A helical minibinder against a metallo-beta-lactamase domain protein

The site on this metallo-beta-lactamase domain-containing protein from Acidobacteriota mixes two kinds of chemistry. A helix and its neighboring loops present leucine, methionine and aromatic side chains, with charged residues and backbone carbonyls close by. A binder has to cover the greasy surface without stranding those polar groups away from water or a partner.

The target sequence is: MYKLETFAVGPLGCNCSLLWDPEAGTGVVVDPGGDGARIAARVQALGFRVRALLHTHAHFDHVGATRELQDLWQCPALLHEGDRFLLDALDMQTGLFGMDPIPRPETAGLAHGDVLEGLKTLHTPGHTPGSCCFHGAFERGGVVLAGDTLFQGGVGRTDLWGGSWEHLEESIHRELYALPDATLVIPGHGPSTTIGGEARENPYVRRTGRS

The 77-residue starting minibinder is: LALSIKELGRLFAELAVDRAPDDYEANGEWWSKLRNEFYEKHGLSVDDMTFQEFVDLAQAMLKEFHDVLEERRRARQ

This is the structural model for those sequences.
């Protein structure tokens, strides 16, 4: 059975998720946005080998510890190619935010439908062109790691570089609101929610707005 | 005379495109320095901005820089 642990990292409070199989002793780390030493210590305490670093998107606060952990664990870092332009501009991002430079990770492509450690990649463009969510269809209705696509009572901003409201709305309907209602949503920031709750009550995108 | 976040981002972007070194994507120090120069010129202070205003302006600068580059690329065609 997969285990999941989520905690906020870095200066903007990015939700970093650890997902692992205790019997296999393997897992993944999703959005290691900062505090690399803390993430590494927690993975060591849980005792699993990291197979990959997964990224919902390439804003700097979601990739802040990626190169550090990639070097430590010698594992691939995966990012949808639609966000390569953001990763190429990582030094621009940190420079404009007045942050110390983040070493640029080397990433391999992540594609819609890819499965790793029970997580299926859903390409959900809108917040960024390469935004993805990761869905685990686990025994108790599962979990979706939604990055900055869907929040409790909100949706991702689409007025940033590469953002698109039309794509975000379409992605939420097509990929997220098609998931079981009991699916736990872990967003990139802030508290968890459920697909069913947001599909019913989200102020911006609701399932009942579709026929 | 108060400029919106978007207007400030655009002014910064036009300055940045005019001055960008060949290695601008990998030159975070240049970005930081240009941003600080821009803040000083326009009477902006990080200490006087809310955290959200700071984030919004940094994001506008990034977005507008790429919009200006794209507009100038199209204008050369």
């Amino acid at each position: 059975m997969y285990k999941l642990e989520t905690f906020a990292v870095g200066p903007l409070g990015c939700n970093c998720s650890l997902l692992w199989d205790p019997e296999a002793g393997t897992g993944v780390v999703v959005d290691p946005g900062g505090d690399g030493a803390r993430i590494a210590a927690r993975v060591q305490a849980l005792g699993f080998r990291v197979r990959a670093l997964l990224h919902t998107h390439a804003h700097f606060d979601h990739v802040g510890a990626t190169r550090e952990l990639q070097d430590l664990w010698q594992c691939p870092a995966l990012l949808h190619e639609g966000d390569r332009f953001l990763l190429d501009a990582l030094d621009m991002q940190t420079g404009l935010f007045g942050m110390d430079p983040i070493p640029r990770p080397e990433t391999a492509g992540l594609a819609h439908g890819d499965v790793l450690e029970g997580l299926k990649t859903l390409h959900t463009p809108g917040h960024t062109p390469g935004s993805c969510c990761f869905h685990g269809a686990f025994e108790r209705g599962g979990v979706v790691l939604a990055g900055d696509t869907l929040f409790q009572g909100g949706v991702g901003r689409t007025d940033l570089w590469g953002g698109s409201w039309e794509h975000l709305e379409e992605s939420i309907h097509r990929e997220l609101y098609a998931l079981p209602d009991a699916t736990l949503v872990i967003p990139g920031h802030g508290p968890s929610t459920t697909i069913g709750g947001e599909a019913r009550e989200n102020p911006y995108v609701r399932r009942t707005g579709r026929s | 005379l108060a400029l919106s976040i978007k207007e400030l981002g655009r002014l910064f972007a036009e300055l940045a495109v005019d001055r960008a070194p060949d290695d601008y994507e990998a030159n975070g120090e240049w970005w930081s320095k240009l941003r600080n120069e821009f803040y000083e010129k326009h009477g902006l202070s990080v200490d006087d901005m809310t955290f959200q205003e700071f984030v919004d302006l940094a994001q506008a600068m990034l977005k507008e820089f790429h919009d200006v580059l794209e507009e100038r690329r199209r204008a050369r065609q």

Helix 3 of the binder lies across target residues M92, L96, F97, L160 and W161, while helix 2 meets the end of the target helix around G95. Each mutant is made from, and compared with, the best design so far, the incumbent. All structures and changes in binding are computed, not measured.

The Q52L mutant is expected to bind the target about as well as the incumbent. Q52, on helix 3, only grazes target R157, and leucine finds no lasting partner. A hydrogen bond appears between binder H66 and target W161, with no evident benefit.

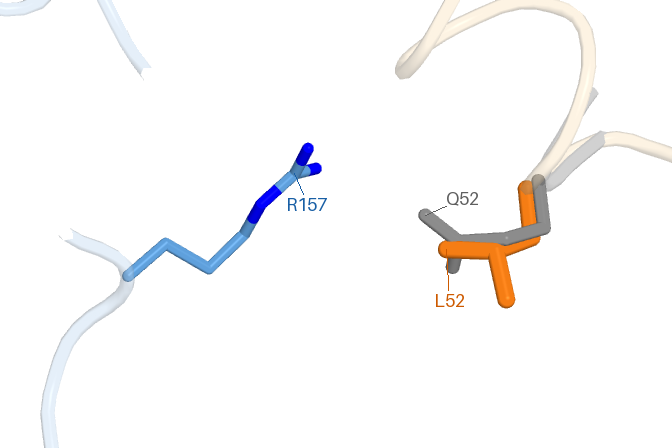
Q52L beside target R157, with the old side chain in gray, the new one in orange and the target residue in blue. These views use one predicted model apiece and draw its polar contacts as dashes; a bond that most other predictions lack is treated as absent in the text.

Consider F51N, which is predicted to leave binding alone. On helix 3, F51 rests against target L12, and asparagine gives up that contact. This bit of peripheral packing seems to contribute little.

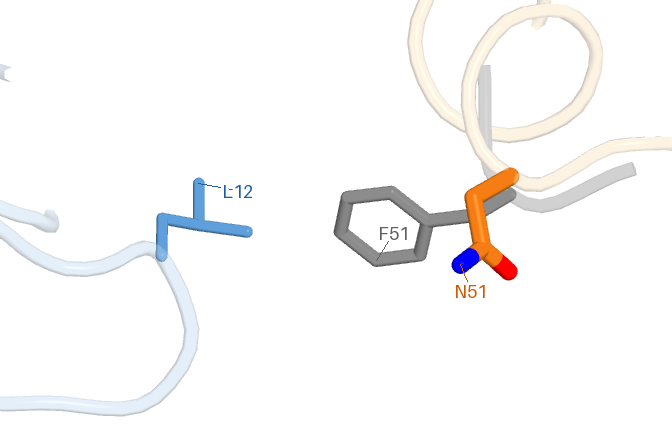
F51N beside target L12.

The V55I mutant's affinity is estimated to be close to the incumbent's. Either branched side chain reaches from helix 3 to target F97. Neither the extra carbon nor a new contact between binder Y24 and target A89 appears to add much.

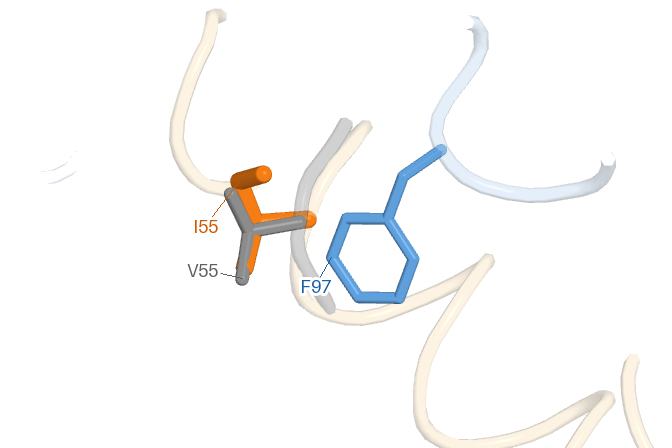
V55I with target F97.

The W31Q mutant is predicted to bind less avidly than the incumbent. The indole of W31, on helix 2, covers target M92, G95 and L96. With glutamine the pose is uncertain, but a smaller, polar side chain would be a poor cover for that nonpolar patch.

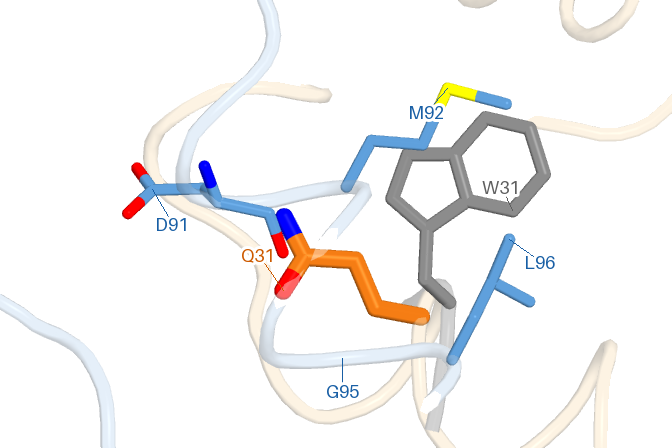
W31Q laid onto the earlier design's pose, with target D91, M92, G95 and L96.

Consider W31Y, which is expected to worsen binding. Tyrosine offers the same patch an aromatic ring, yet this mutant cannot be placed reliably either. Together, the two substitutions suggest that the breadth and shape of the indole matter beyond its aromaticity.

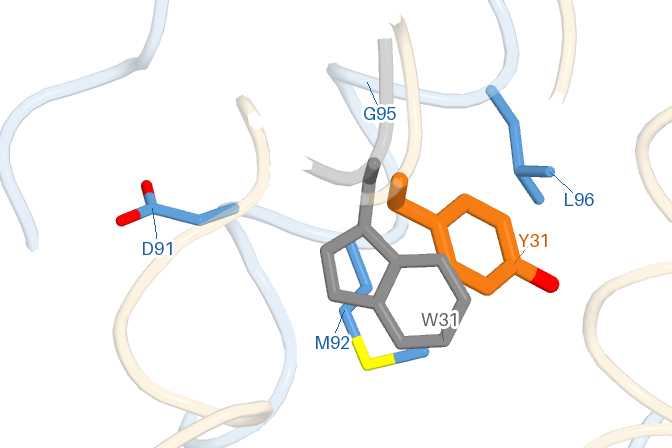
W31Y with target D91, M92, G95 and L96.

For Q59R, the estimated affinity is near that of the incumbent. Arginine keeps this helix 3 position's packing against target F97 and L160 and adds a salt bridge to target D61. Meanwhile, binder S32 loses its hydrogen bond to the backbone of target G95. That loss, or the cost of desolvating the charges, may cancel the gain.

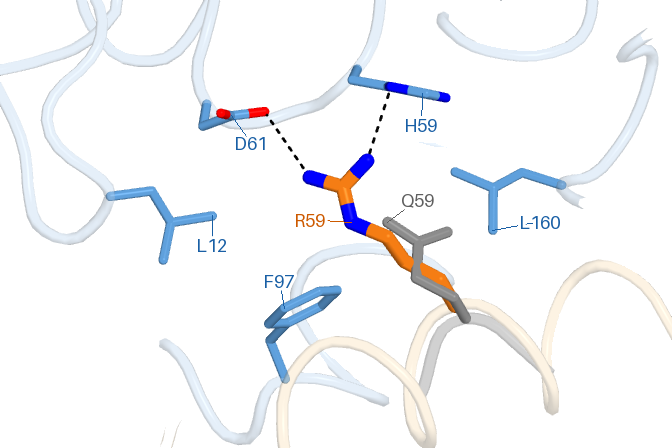
Q59R among target L12, H59, D61, F97 and L160.

The D56N mutant is predicted to bind about as well as the incumbent. D56, on helix 3, forms a salt bridge with target R157, which a neutral amide cannot do. The charge pair may be dispensable, although the mutant's geometry is too uncertain to show what replaces it.

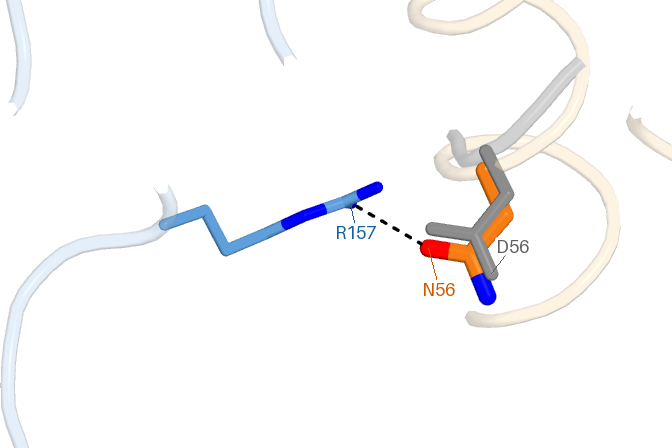
D56N beside target R157.

Consider H66V, which improves predicted binding. Both residues lean from helix 3 onto target W161, and binder K63 loses its contact with target D159. The contacts alone do not explain the gain, though a compact aliphatic group may fit the indole better than a polar ring does. H66V is carried forward in the new incumbent.

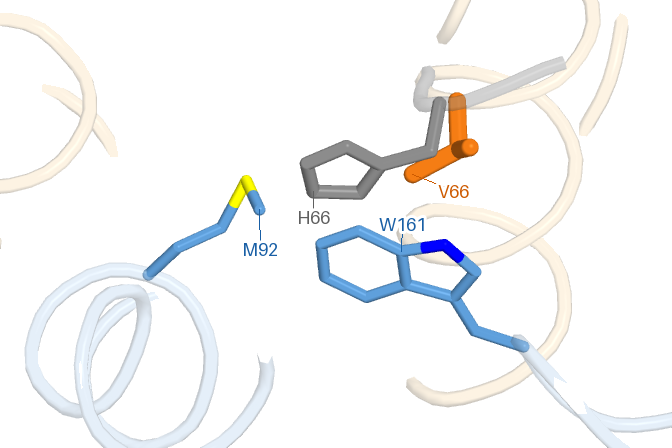
H66V with target M92 and W161.

The K63Y mutant's affinity is estimated to be lower than the incumbent's. K63, on helix 3, now lies along target L160 and W161, and the tyrosine mutant has no dependable pose. A rigid ring may be unable to follow that loop as lysine's flexible chain does.

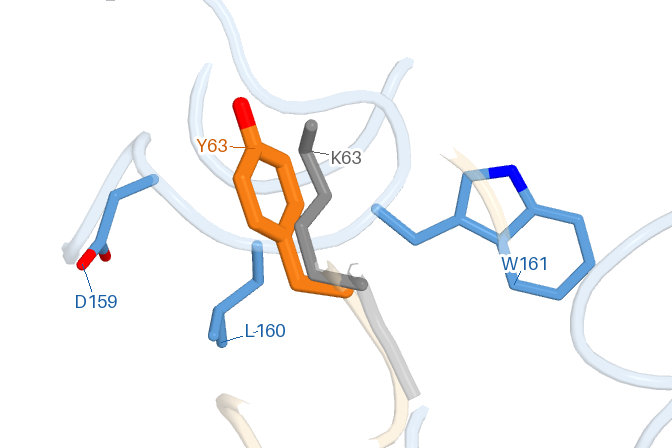
K63Y with target D159, L160 and W161.

The F54I mutant is expected to bind about as avidly as the incumbent. Isoleucine gives up this helix 3 position's contact with target F97, and binder Q59 also leaves that ring. Binder R35, however, gains packing against target F97 and G98, which may compensate. The incumbent keeps F54.

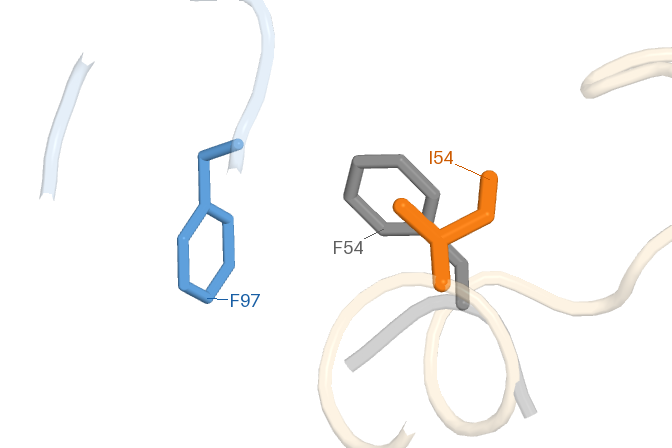
F54I beside target F97.

Consider E25D, which is predicted to worsen binding greatly. E25 sits in a binder loop and only brushes target D88, A89, D91 and M92, and the mutant's placement is unresolved. Such slight contacts do not account for so large a loss. Pulling the carboxylate closer to the backbone might disturb the loop, but that is conjecture.

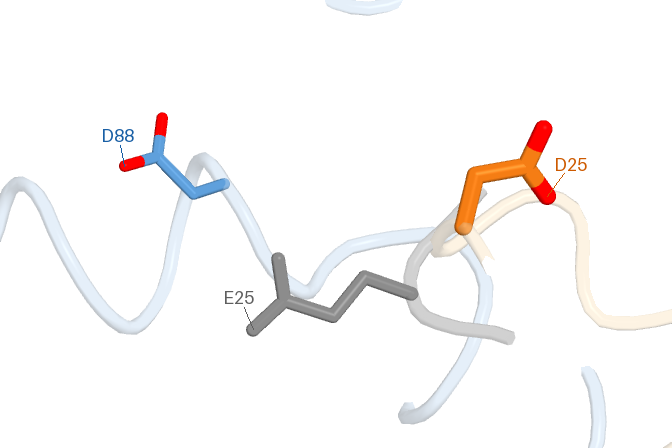
E25D laid onto the earlier design's pose, beside target D88.

The R35F mutant's affinity is estimated to be far below the incumbent's. From helix 2, R35 packs against target L96 and hydrogen bonds to the backbone of L96 and F97. Arginine suits the end of a helix, where carbonyls lack their usual partners. The mutant gives no trustworthy pose, but phenylalanine cannot donate those bonds, a plausible cause of the drop.

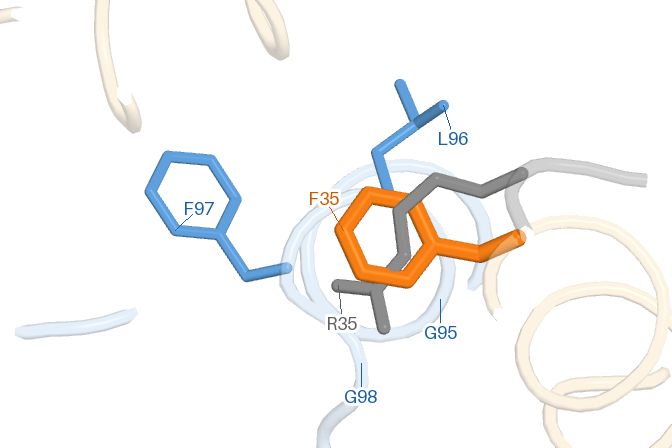
R35F with target G95, L96, F97 and G98.

The K63F mutant is expected to bind less avidly than the incumbent. Lysine's contacts with target L160 and W161 again give way to an uncertain arrangement. Since phenylalanine fares like tyrosine, the trouble is probably the ring or the lost charge, and not the hydroxyl.

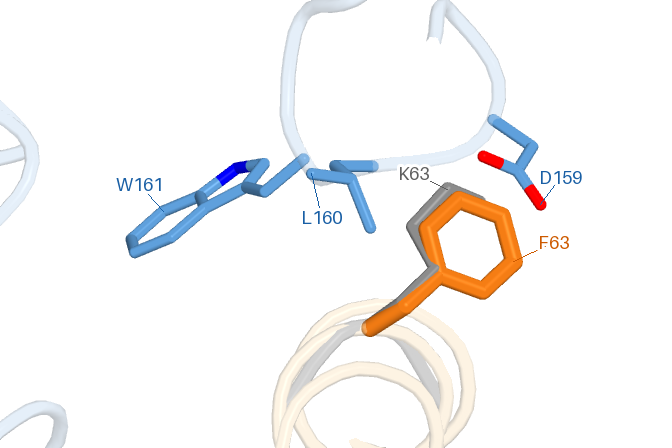
K63F with target D159, L160 and W161.

Consider F65L, which sharply worsens computed binding. F65, on helix 3, sits against target M92, and no reliable placement emerges with leucine. Methionine pairs well with aromatic faces, and leucine, though hydrophobic, may lack the reach and flat surface needed here.

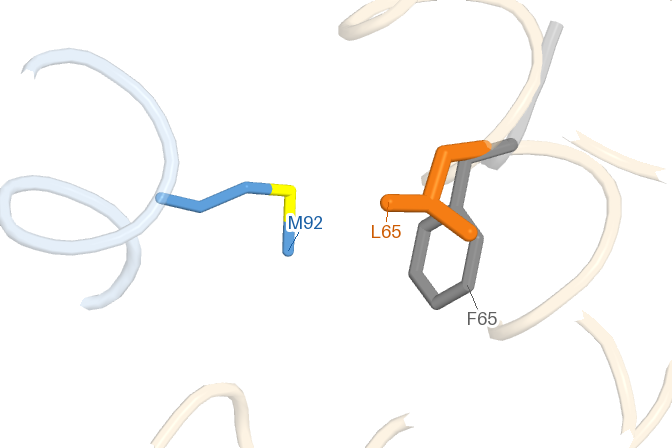
F65L beside target M92.

The S32K mutant's affinity is estimated to be far higher than the incumbent's. Serine, on helix 2, touches only target G95. Lysine extends along target G98 and M99 and ends in a salt bridge with D100, while binder R35 gains packing against target F97 and G98. The added reach and complementary charge probably explain the gain, even though binder E29 now lies near the like charge of target D100. S32K joins H66V in the incumbent.

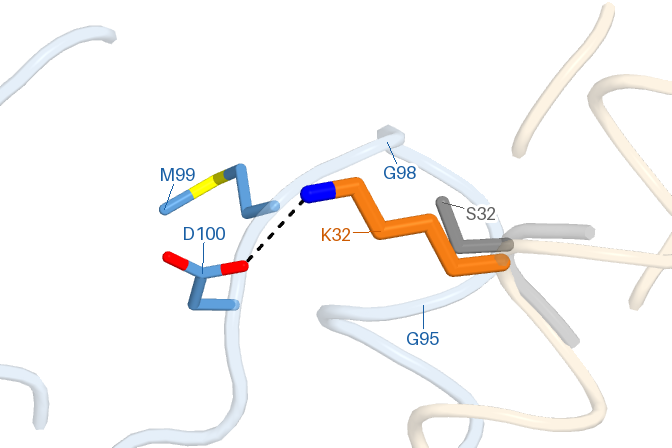
S32K with target G95, G98, M99 and D100.

The A58P mutant is predicted to bind more avidly than the incumbent. Alanine, within helix 3, contacts target F97, whereas proline contacts both L96 and F97, and binder K32 picks up target G95. Proline usually strains a helix, so the extra packing, or a small bend that seats the helix better, presumably outweighs that cost. A58P is carried forward.

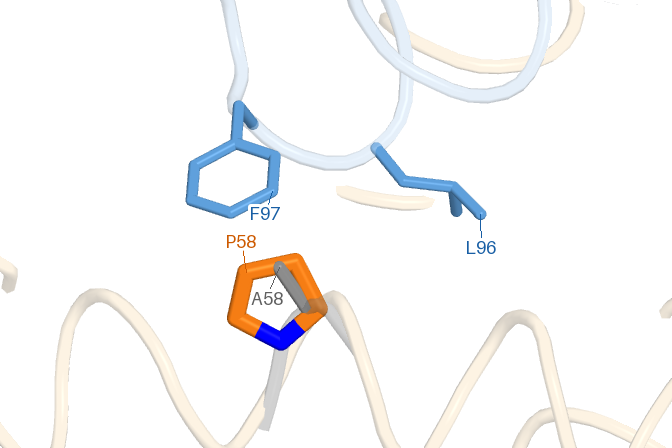
A58P with target L96 and F97.

Consider V66F, which is predicted to weaken binding. Phenylalanine keeps valine's contact with target W161 and also reaches M92, but binder L62 loses target Q93 and binder K63 loses target W161. The ring may lift its neighbors off the surface, which fits valine being favored over histidine too. V66 stays.

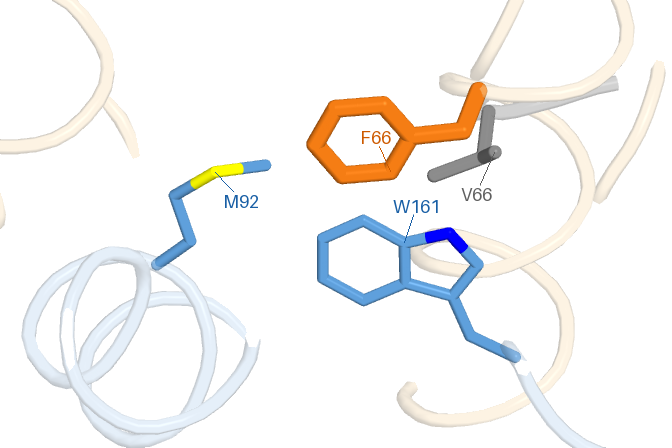
V66F with target M92 and W161.

The best design overall is S32K+A58P+H66V, which has a confidently modelled interface and is predicted to bind far better than the start. Its sequence is: LALSIKELGRLFAELAVDRAPDDYEANGEWWKKLRNEFYEKHGLSVDDMTFQEFVDLPQAMLKEFVDVLEERRRARQ

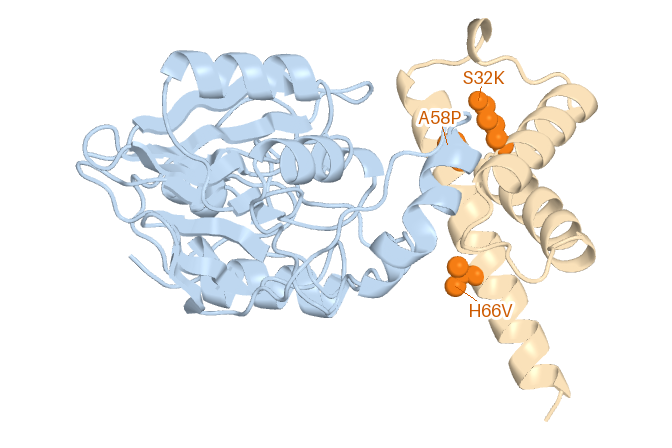
The final complex, with the target in pale blue, the binder in pale orange and the side chains of S32K+A58P+H66V as orange spheres.

The predictions favor a binder that covers the target's M92, L96 and F97 while satisfying the polar groups just beyond them. On helix 2, that means a broad tryptophan at 31, an arginine at 35 to bond with the target backbone, and a lysine at 32 to reach target D100. On helix 3, they favor proline at 58 against target L96 and F97, phenylalanine at 65 against M92, a flexible lysine at 63 along L160 and W161, and a compact valine at 66 against W161. Binder F12, M61 and L62 also pack around target L96, but their importance is untested.

Binder positions 51, 52, 54, 55, 56 and 59 each tolerate the one substitution tried, without a predicted gain. The predictions argue against aromatic rings at 63 or 66, smaller side chains at 31 or 65, removing the hydrogen bond donors at 35, and shortening the loop glutamate at 25, however lightly it seems to touch the target.